# Design review: a minibinder for an ArsR family regulator

A lone tryptophan, set in a helix rich in leucine and isoleucine, marks the binding site on this ArsR family transcriptional regulator from Bacillota. Charged residues surround this nonpolar surface. The binder is a helical protein of 66 residues. All structures and binding outcomes here come from prediction, and none has been measured.

Target sequence: MGMQDTLRAIADPTRREILNLLKHSRLSAGEICNHFSISDAAVSRHLSVLKDADLIRDEREGKFIYYELNASVLEEIILWISELKGEDDYDQTT

Starting binder sequence: SEAEREAEADADDERLGTTEAKVDELVRELKKDPKKLRKYKDELRVIFKIVSKILSPERAAAVKAQ

Backbone model:
Amino acid sequence: MGMQDTLRAIADPTRREILNLLKHSRLSAGEICNHFSISDAAVSRHLSVLKDADLIRDEREGKFIYYELNASVLEEIILWISELKGEDDYDQTT
Amino acid sequence: SEAEREAEADADDERLGTTEAKVDELVRELKKDPKKLRKYKDELRVIFKIVSKILSPERAAAVKAQ
Repeated sequence: MGMQDTLRAIADPTRREILNLLKHSRLSAGEICNHFSISDAAVSRHLSVLKDADLIRDEREGKFIYYELNASVLEEIILWISELKGEDDYDQTT
Repeated sequence: SEAEREAEADADDERLGTTEAKVDELVRELKKDPKKLRKYKDELRVIFKIVSKILSPERAAAVKAQ
């Protein structure tokens, strides 16, 4: 998934809060839904966007699906911003 | 009501597109001309802060050092 898709996925404050909930532990879809007042369908759409952007991954354990943060994708964003700053400084390399 | 919550979910999808379009514009412009970095410095700083808050600086450093 490209950087553009990843940045689009984190642009929404609800999706950022979902990611913040996941940074310490995985959560089931039901646990995530209980944290928000928006509909379960809206949460499911947010989870789909995050999953398609590789920001989260899912794992079935028993009868529940759990979601977990994919920290490597977030690190790629940090590296991309660092490369942009370095590219401006190193543009003259032959 | 349940119907109102469903309608709000659909409205939220449209706002996501609008917000995503603003980020999409920033990324597209910087790909075409990286010298525009100075023009978008404040936006990039916000993105960096958002990502760093979720990731934590210690975890980012540990993964780079692997």

Each design changes the binder and is compared with the best design so far.

## 1. L37Y

Binder L37, in helix 3, rests against target L84. With tyrosine here, predicted affinity rises, and the change is kept. The ring retains L84 and reaches target K85 and D88, so broader coverage of that helix is a likely reason. Elsewhere, binder D13 and L16 gain contacts with target R16, which may also contribute.

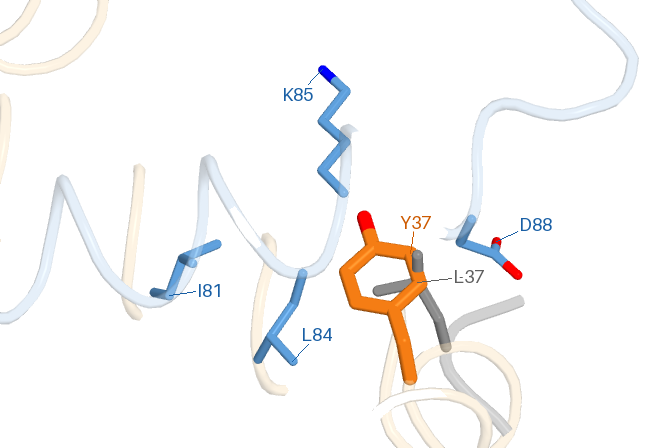
L37Y beside target I81, L84, K85 and D88, with the old side chain gray, the new one orange and target residues blue. Dashes in these pictures mark polar contacts in a single prediction; the discussion ignores those that don't recur across predictions.

## 2. D13A

Alanine replaces binder D13, which forms a salt bridge from helix 1 to target R16. Predicted affinity is about the same, and the change is not adopted. Alanine only grazes target A11 and R16, suggesting that this salt bridge adds little.

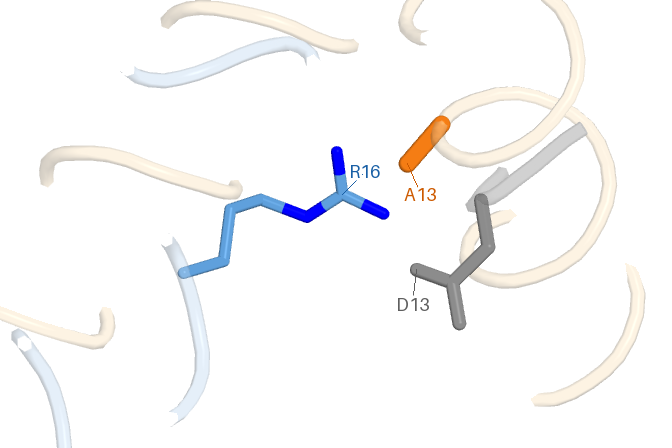
D13A beside target R16.

## 3. L26M and K64A

Binder L26, in helix 2, lies against target W80, while K64, in helix 4, sits near the like charge of target K85. With methionine and alanine in their places, the design ranks far better, and both changes are carried forward.

M26 lightly touches target L7, and A64 brushes target I78 and S82. With so little new packing, relief of repulsion between the lysines is a plausible explanation, but neither change is tested alone.

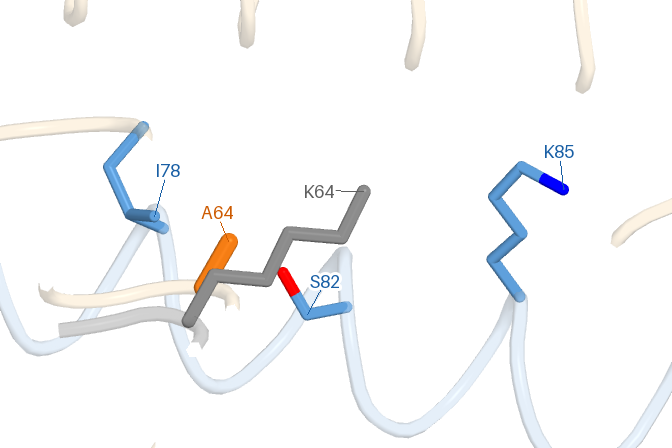
K64A with target I78, S82 and K85.

## 4. K31V and L44Y

Valine replaces binder K31, a helix 2 residue that just reaches target M3, and tyrosine replaces L44, which sits against target W80 and I81 from helix 3. Predicted affinity falls sharply, and the pair is dropped.

V31 has no stable contact, Y44 trades target W80 for K85, and binder L30 leaves target L84. The larger ring may disturb this nonpolar cluster, though the loss of the lysine could matter too.

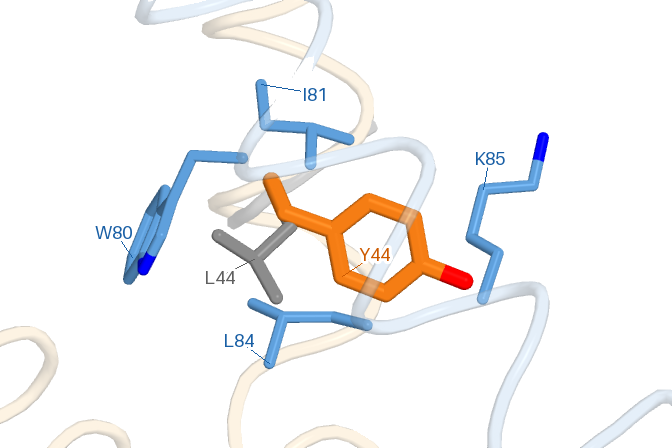
L44Y among target W80, I81, L84 and K85.

## 5. K35R

Binder K35, in helix 3, forms a salt bridge with target D91. Arginine is predicted to be tolerated without a gain, so lysine stays. R35 keeps the charge but hardly meets D91, which suggests that a close pairing is dispensable here.

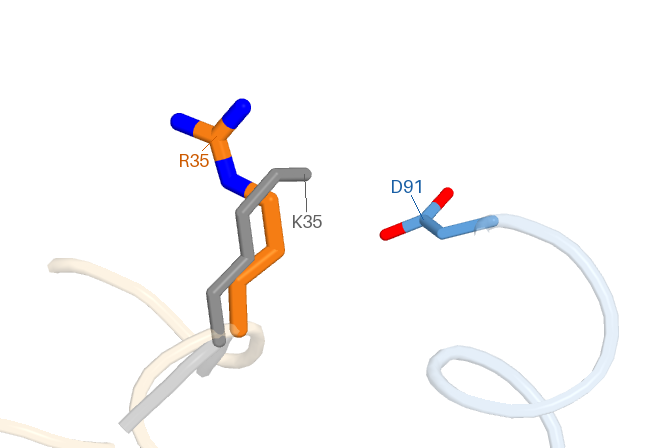
K35R near target D91.

## 6. D13A and K53N

Binder D13 now has no steady target contact, while K53, in helix 3, makes a backbone hydrogen bond to target K23. The design with alanine and asparagine at these positions is expected to be a stronger binder and becomes the best design so far.

N53 preserves the hydrogen bond, and A13 skims target R16. Binder E2 gains a salt bridge to target K23 and a hydrogen bond to target H24. Removing a positive charge near K23 may help these form. The neutral result for D13A alone points toward K53N, although that comparison uses a different background.

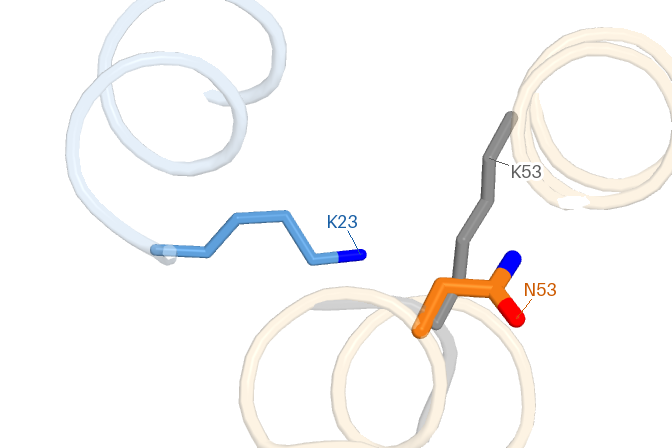
K53N beside target K23.

## 7. I54E

Binder I54, in helix 3, nestles against target L19 and L69. Predicted affinity is far lower with glutamate, so isoleucine remains. E54 keeps L19 and hydrogen bonds to the backbone of target N20, but it loses L69, and binder E2 releases target K23 and H24. One hydrogen bond probably cannot repay the cost of placing a charge among leucines.

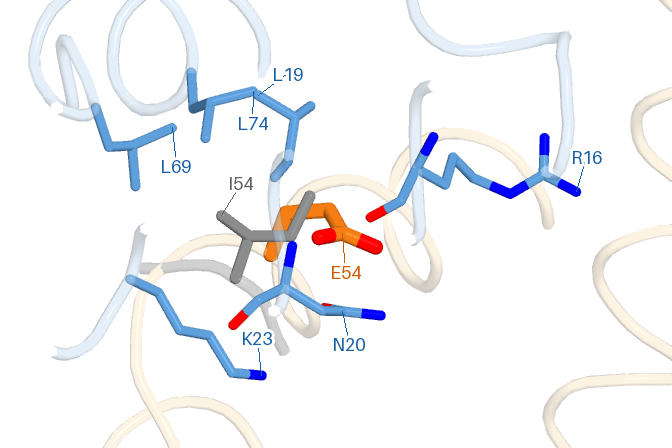
I54E with target L19, N20, K23, L69 and L74.

## 8. F48R

Arginine replaces binder F48, whose ring covers target I78 and I81 from helix 3. The design ranks about the same, and phenylalanine is retained. R48 touches both isoleucines, probably using its hydrocarbon stem while the charged tip stays near water.

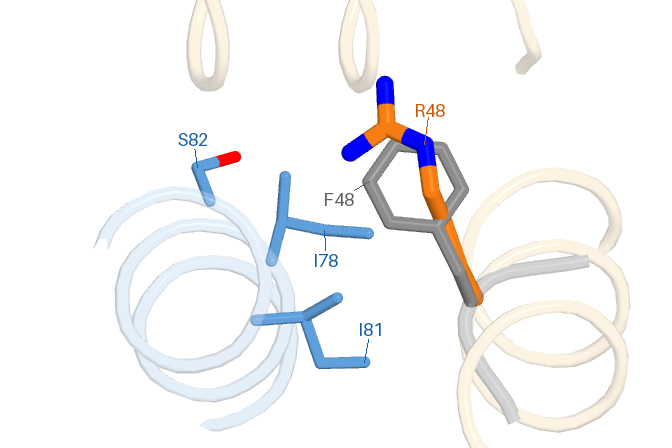
F48R against target I78, I81 and S82.

## 9. E6Y

In helix 1, binder E6 touches target N20 and pairs with target K23, but lies close to the negative charge of target E17. Tyrosine leaves predicted affinity essentially level and is not kept. It contacts N20 and hydrogen bonds to both the side chain and backbone of E17, which may simply offset the lost salt bridge.

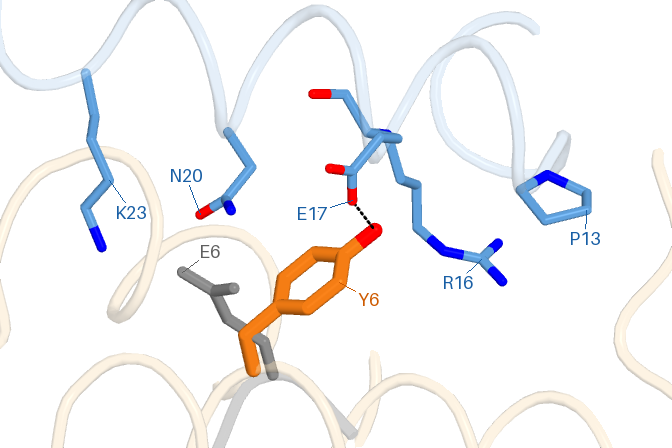
E6Y near target E17, N20 and K23.

## 10. R38Y and S52T

Both changes fall in binder helix 3, where R38 forms a salt bridge with target D88 and touches target Q92, and S52 grazes target I78. Together they are predicted to be damaging, and neither is kept. Y38 scarcely reaches D88, while T52 behaves much like serine. The lost salt bridge is the likelier cause, though the effects are not separated.

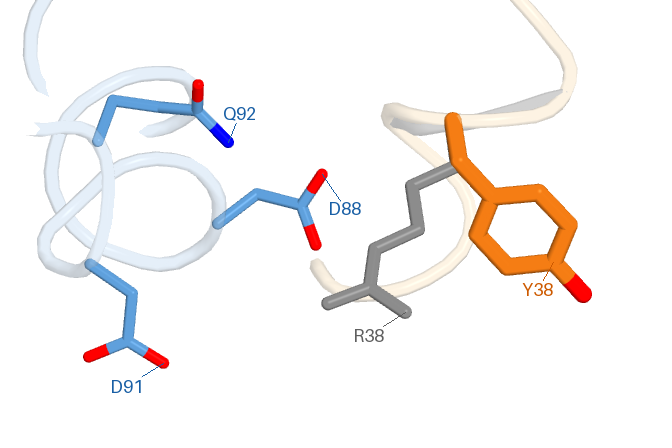
R38Y with target D88, D91 and Q92.

## 11. N53E and V63N

Glutamate replaces binder N53, the backbone hydrogen bond partner of target K23. Asparagine replaces V63, which lies on target E75, I78 and L79 from helix 4. The design ranks far worse and is set aside.

E53 only brushes K23, N63 finds no steady partner, and binder E2 loses target K23 and H24. A polar residue probably suits the valine's patch poorly, but either change could drive the loss.

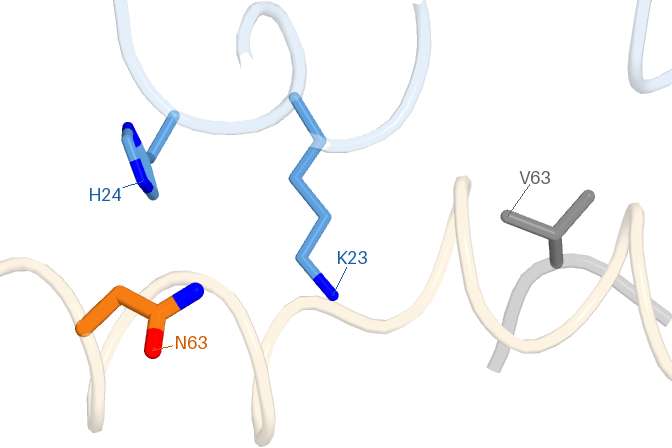
V63N with target K23 and H24, the old binder overlaid on the new pose.

## 12. T18L

Binder T18 sits in a loop and makes faint contact with target A11. Leucine is predicted to be advantageous and joins the best design so far. Its contact with A11 is just as faint, and binder V27 loses target M3, so the contacts do not explain the gain.

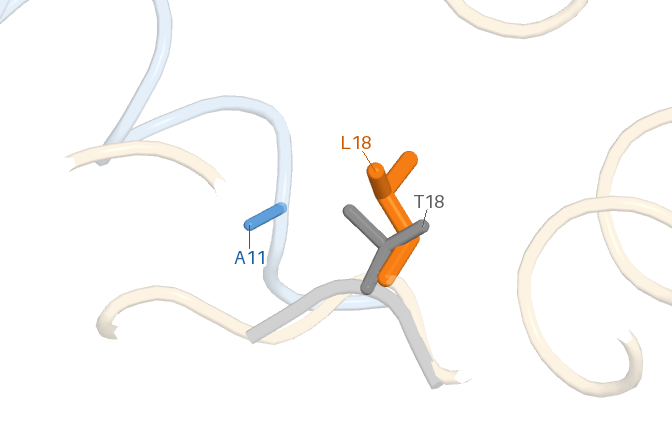
T18L near target A11.

## 13. L18F and I54M

Phenylalanine replaces binder L18, at the edge of target A11, and methionine replaces I54, now seated among target L19, L69 and L74. Predicted affinity falls, and both changes are discarded.

F18 meets A11 more fully, while M54 exchanges L69 for target R16. Binder L44 and A60 lose target I81 and I78, respectively. Flexible methionine may fit the leucine cluster less well than branched isoleucine, but the ring at 18 could share the responsibility.

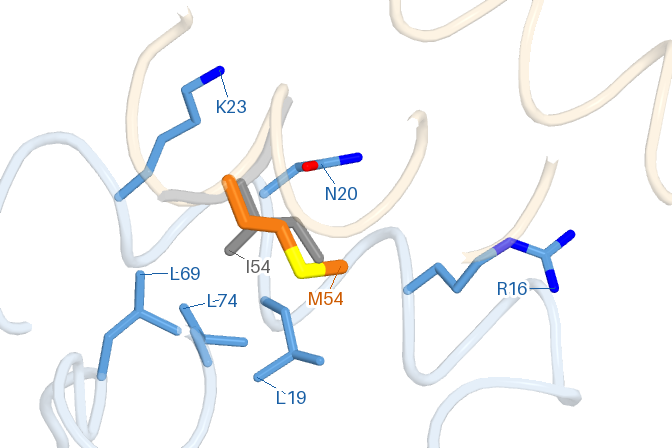
I54M among target R16, L19, L69 and L74.

## 14. D10W

Binder D10, in helix 1, forms a salt bridge with target R16. The tryptophan variant is expected to be a weaker binder, so aspartate stays. W10 lies against target P13 and E17 instead, and binder I54 loses target L74. The new packing seems a poor substitute for the charge pair.

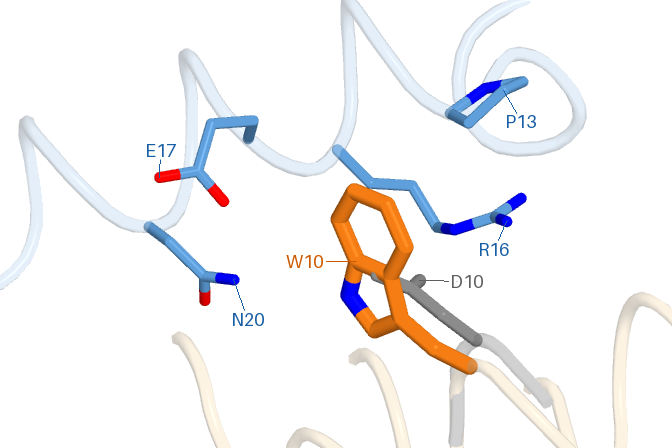
D10W beside target P13, R16 and E17.

## 15. I50F

Binder I50, in helix 3, leans on target R16. With phenylalanine, predicted affinity is lower, and the change is dropped. The ring adds target I10 and L19, but nearby binder I54 gives up target L74 and meets N20. The extra bulk may push that neighbor out of its seat.

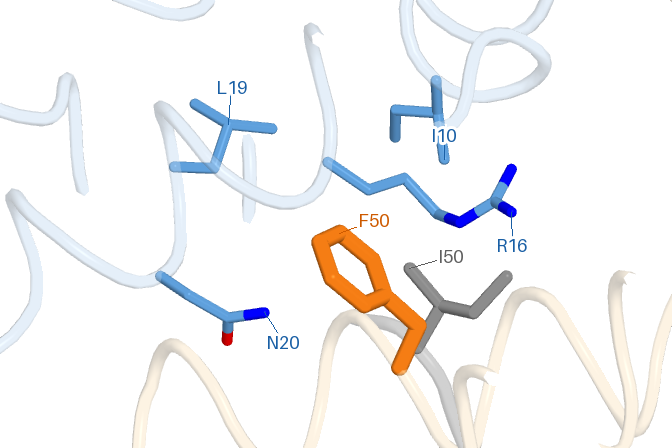
I50F with target I10, R16, L19 and N20.

## 16. V63K

Lysine replaces binder V63, which covers target E75, I78 and L79. This design ranks worse, and valine remains. K63 makes no lasting contact, and the salt bridges from binder R59 to target E75 and from binder K35 to target D91 disappear. As with asparagine, the likely cost is a nonpolar anchor for helix 4.

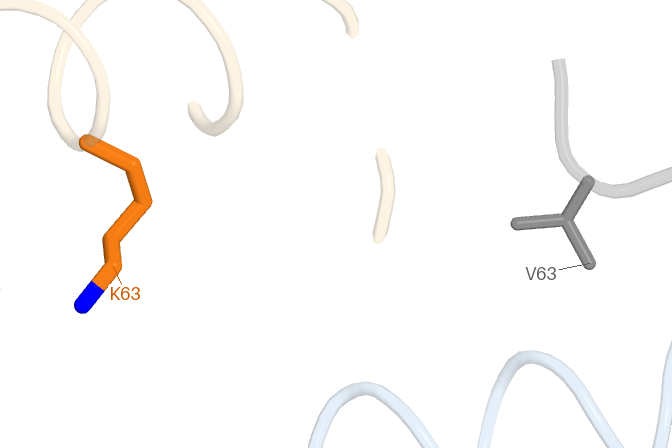
V63K, with the old binder overlaid on the new pose and no target residue close enough to draw.

## 17. V51W

Binder V51, in helix 3, fits against target L74, I77 and I78. Predicted affinity falls steeply with tryptophan, which is not kept. W51 retains those partners and adds target T6, I10 and L55, yet binder L44, L55 and A60 lose target I81, A71 and I78, respectively. The large ring probably wedges the surrounding surfaces apart.

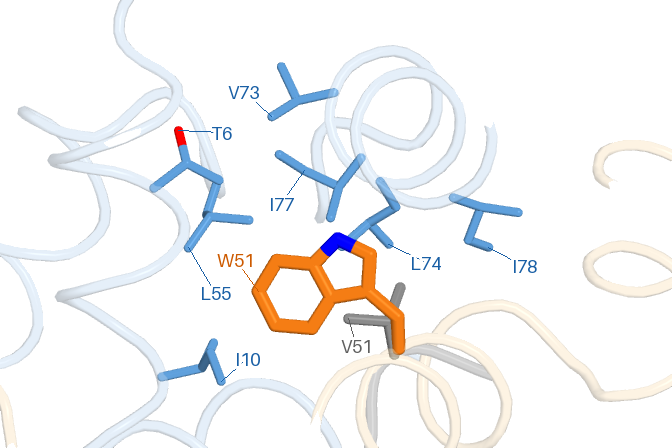
W51 from the V51W change among target T6, I10, L55, L74, I77 and I78.

## 18. E6H

Histidine replaces binder E6, which still pairs with target K23, touches N20 and lies near E17. Predicted affinity holds steady, and glutamate stays. H6 contacts target R16 and N20 and hydrogen bonds to E17. As with tyrosine, the new interactions appear to balance those given up.

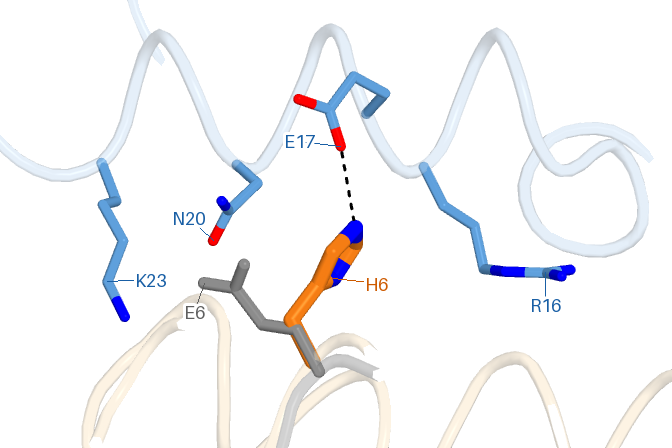
E6H with target R16, E17, N20 and K23.

## What this target wants from a binder

Design 12 is the best overall. It carries D13A, T18L, L26M, L37Y, K53N and K64A, ranks far better than the start, and has a confidently predicted interface.

Final binder sequence: SEAEREAEADADAERLGLTEAKVDEMVRELKKDPKKYRKYKDELRVIFKIVSNILSPERAAAVAAQ

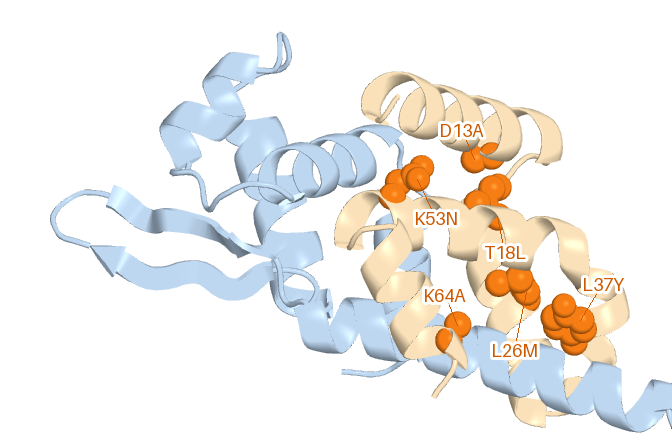
The final complex, with the target pale blue, the binder pale orange and side chains that differ from the start as orange spheres.

The predictions favor a core of modestly sized nonpolar side chains on binder helix 3: valine at 51 against target L74, I77 and I78, isoleucine at 54 among target L19, L69 and L74, isoleucine at 50 and probably leucine at 44. Valine at 63 extends this surface along helix 4. Tyrosine is favored over leucine at 37, while position 48 accepts either phenylalanine or arginine.

Around the core, the predictions favor keeping binder D10 opposite target R16 and, less certainly, binder R38 opposite target D88. Paired changes suggest neutral residues at binder 53 and 64, near target K23 and K85. Binder positions 6, 13 and 35 tolerate the substitutions tried. The salt bridges from binder E20 and D24 to target R15 and R8 remain untested.

For predicted affinity, the changes to avoid are aromatic bulk at binder 10, 50 or 51, glutamate at 54, and polar or charged residues at 63. A larger side chain can touch more of this target and still rank worse, so the contacts its neighbors lose deserve as much attention as those it gains.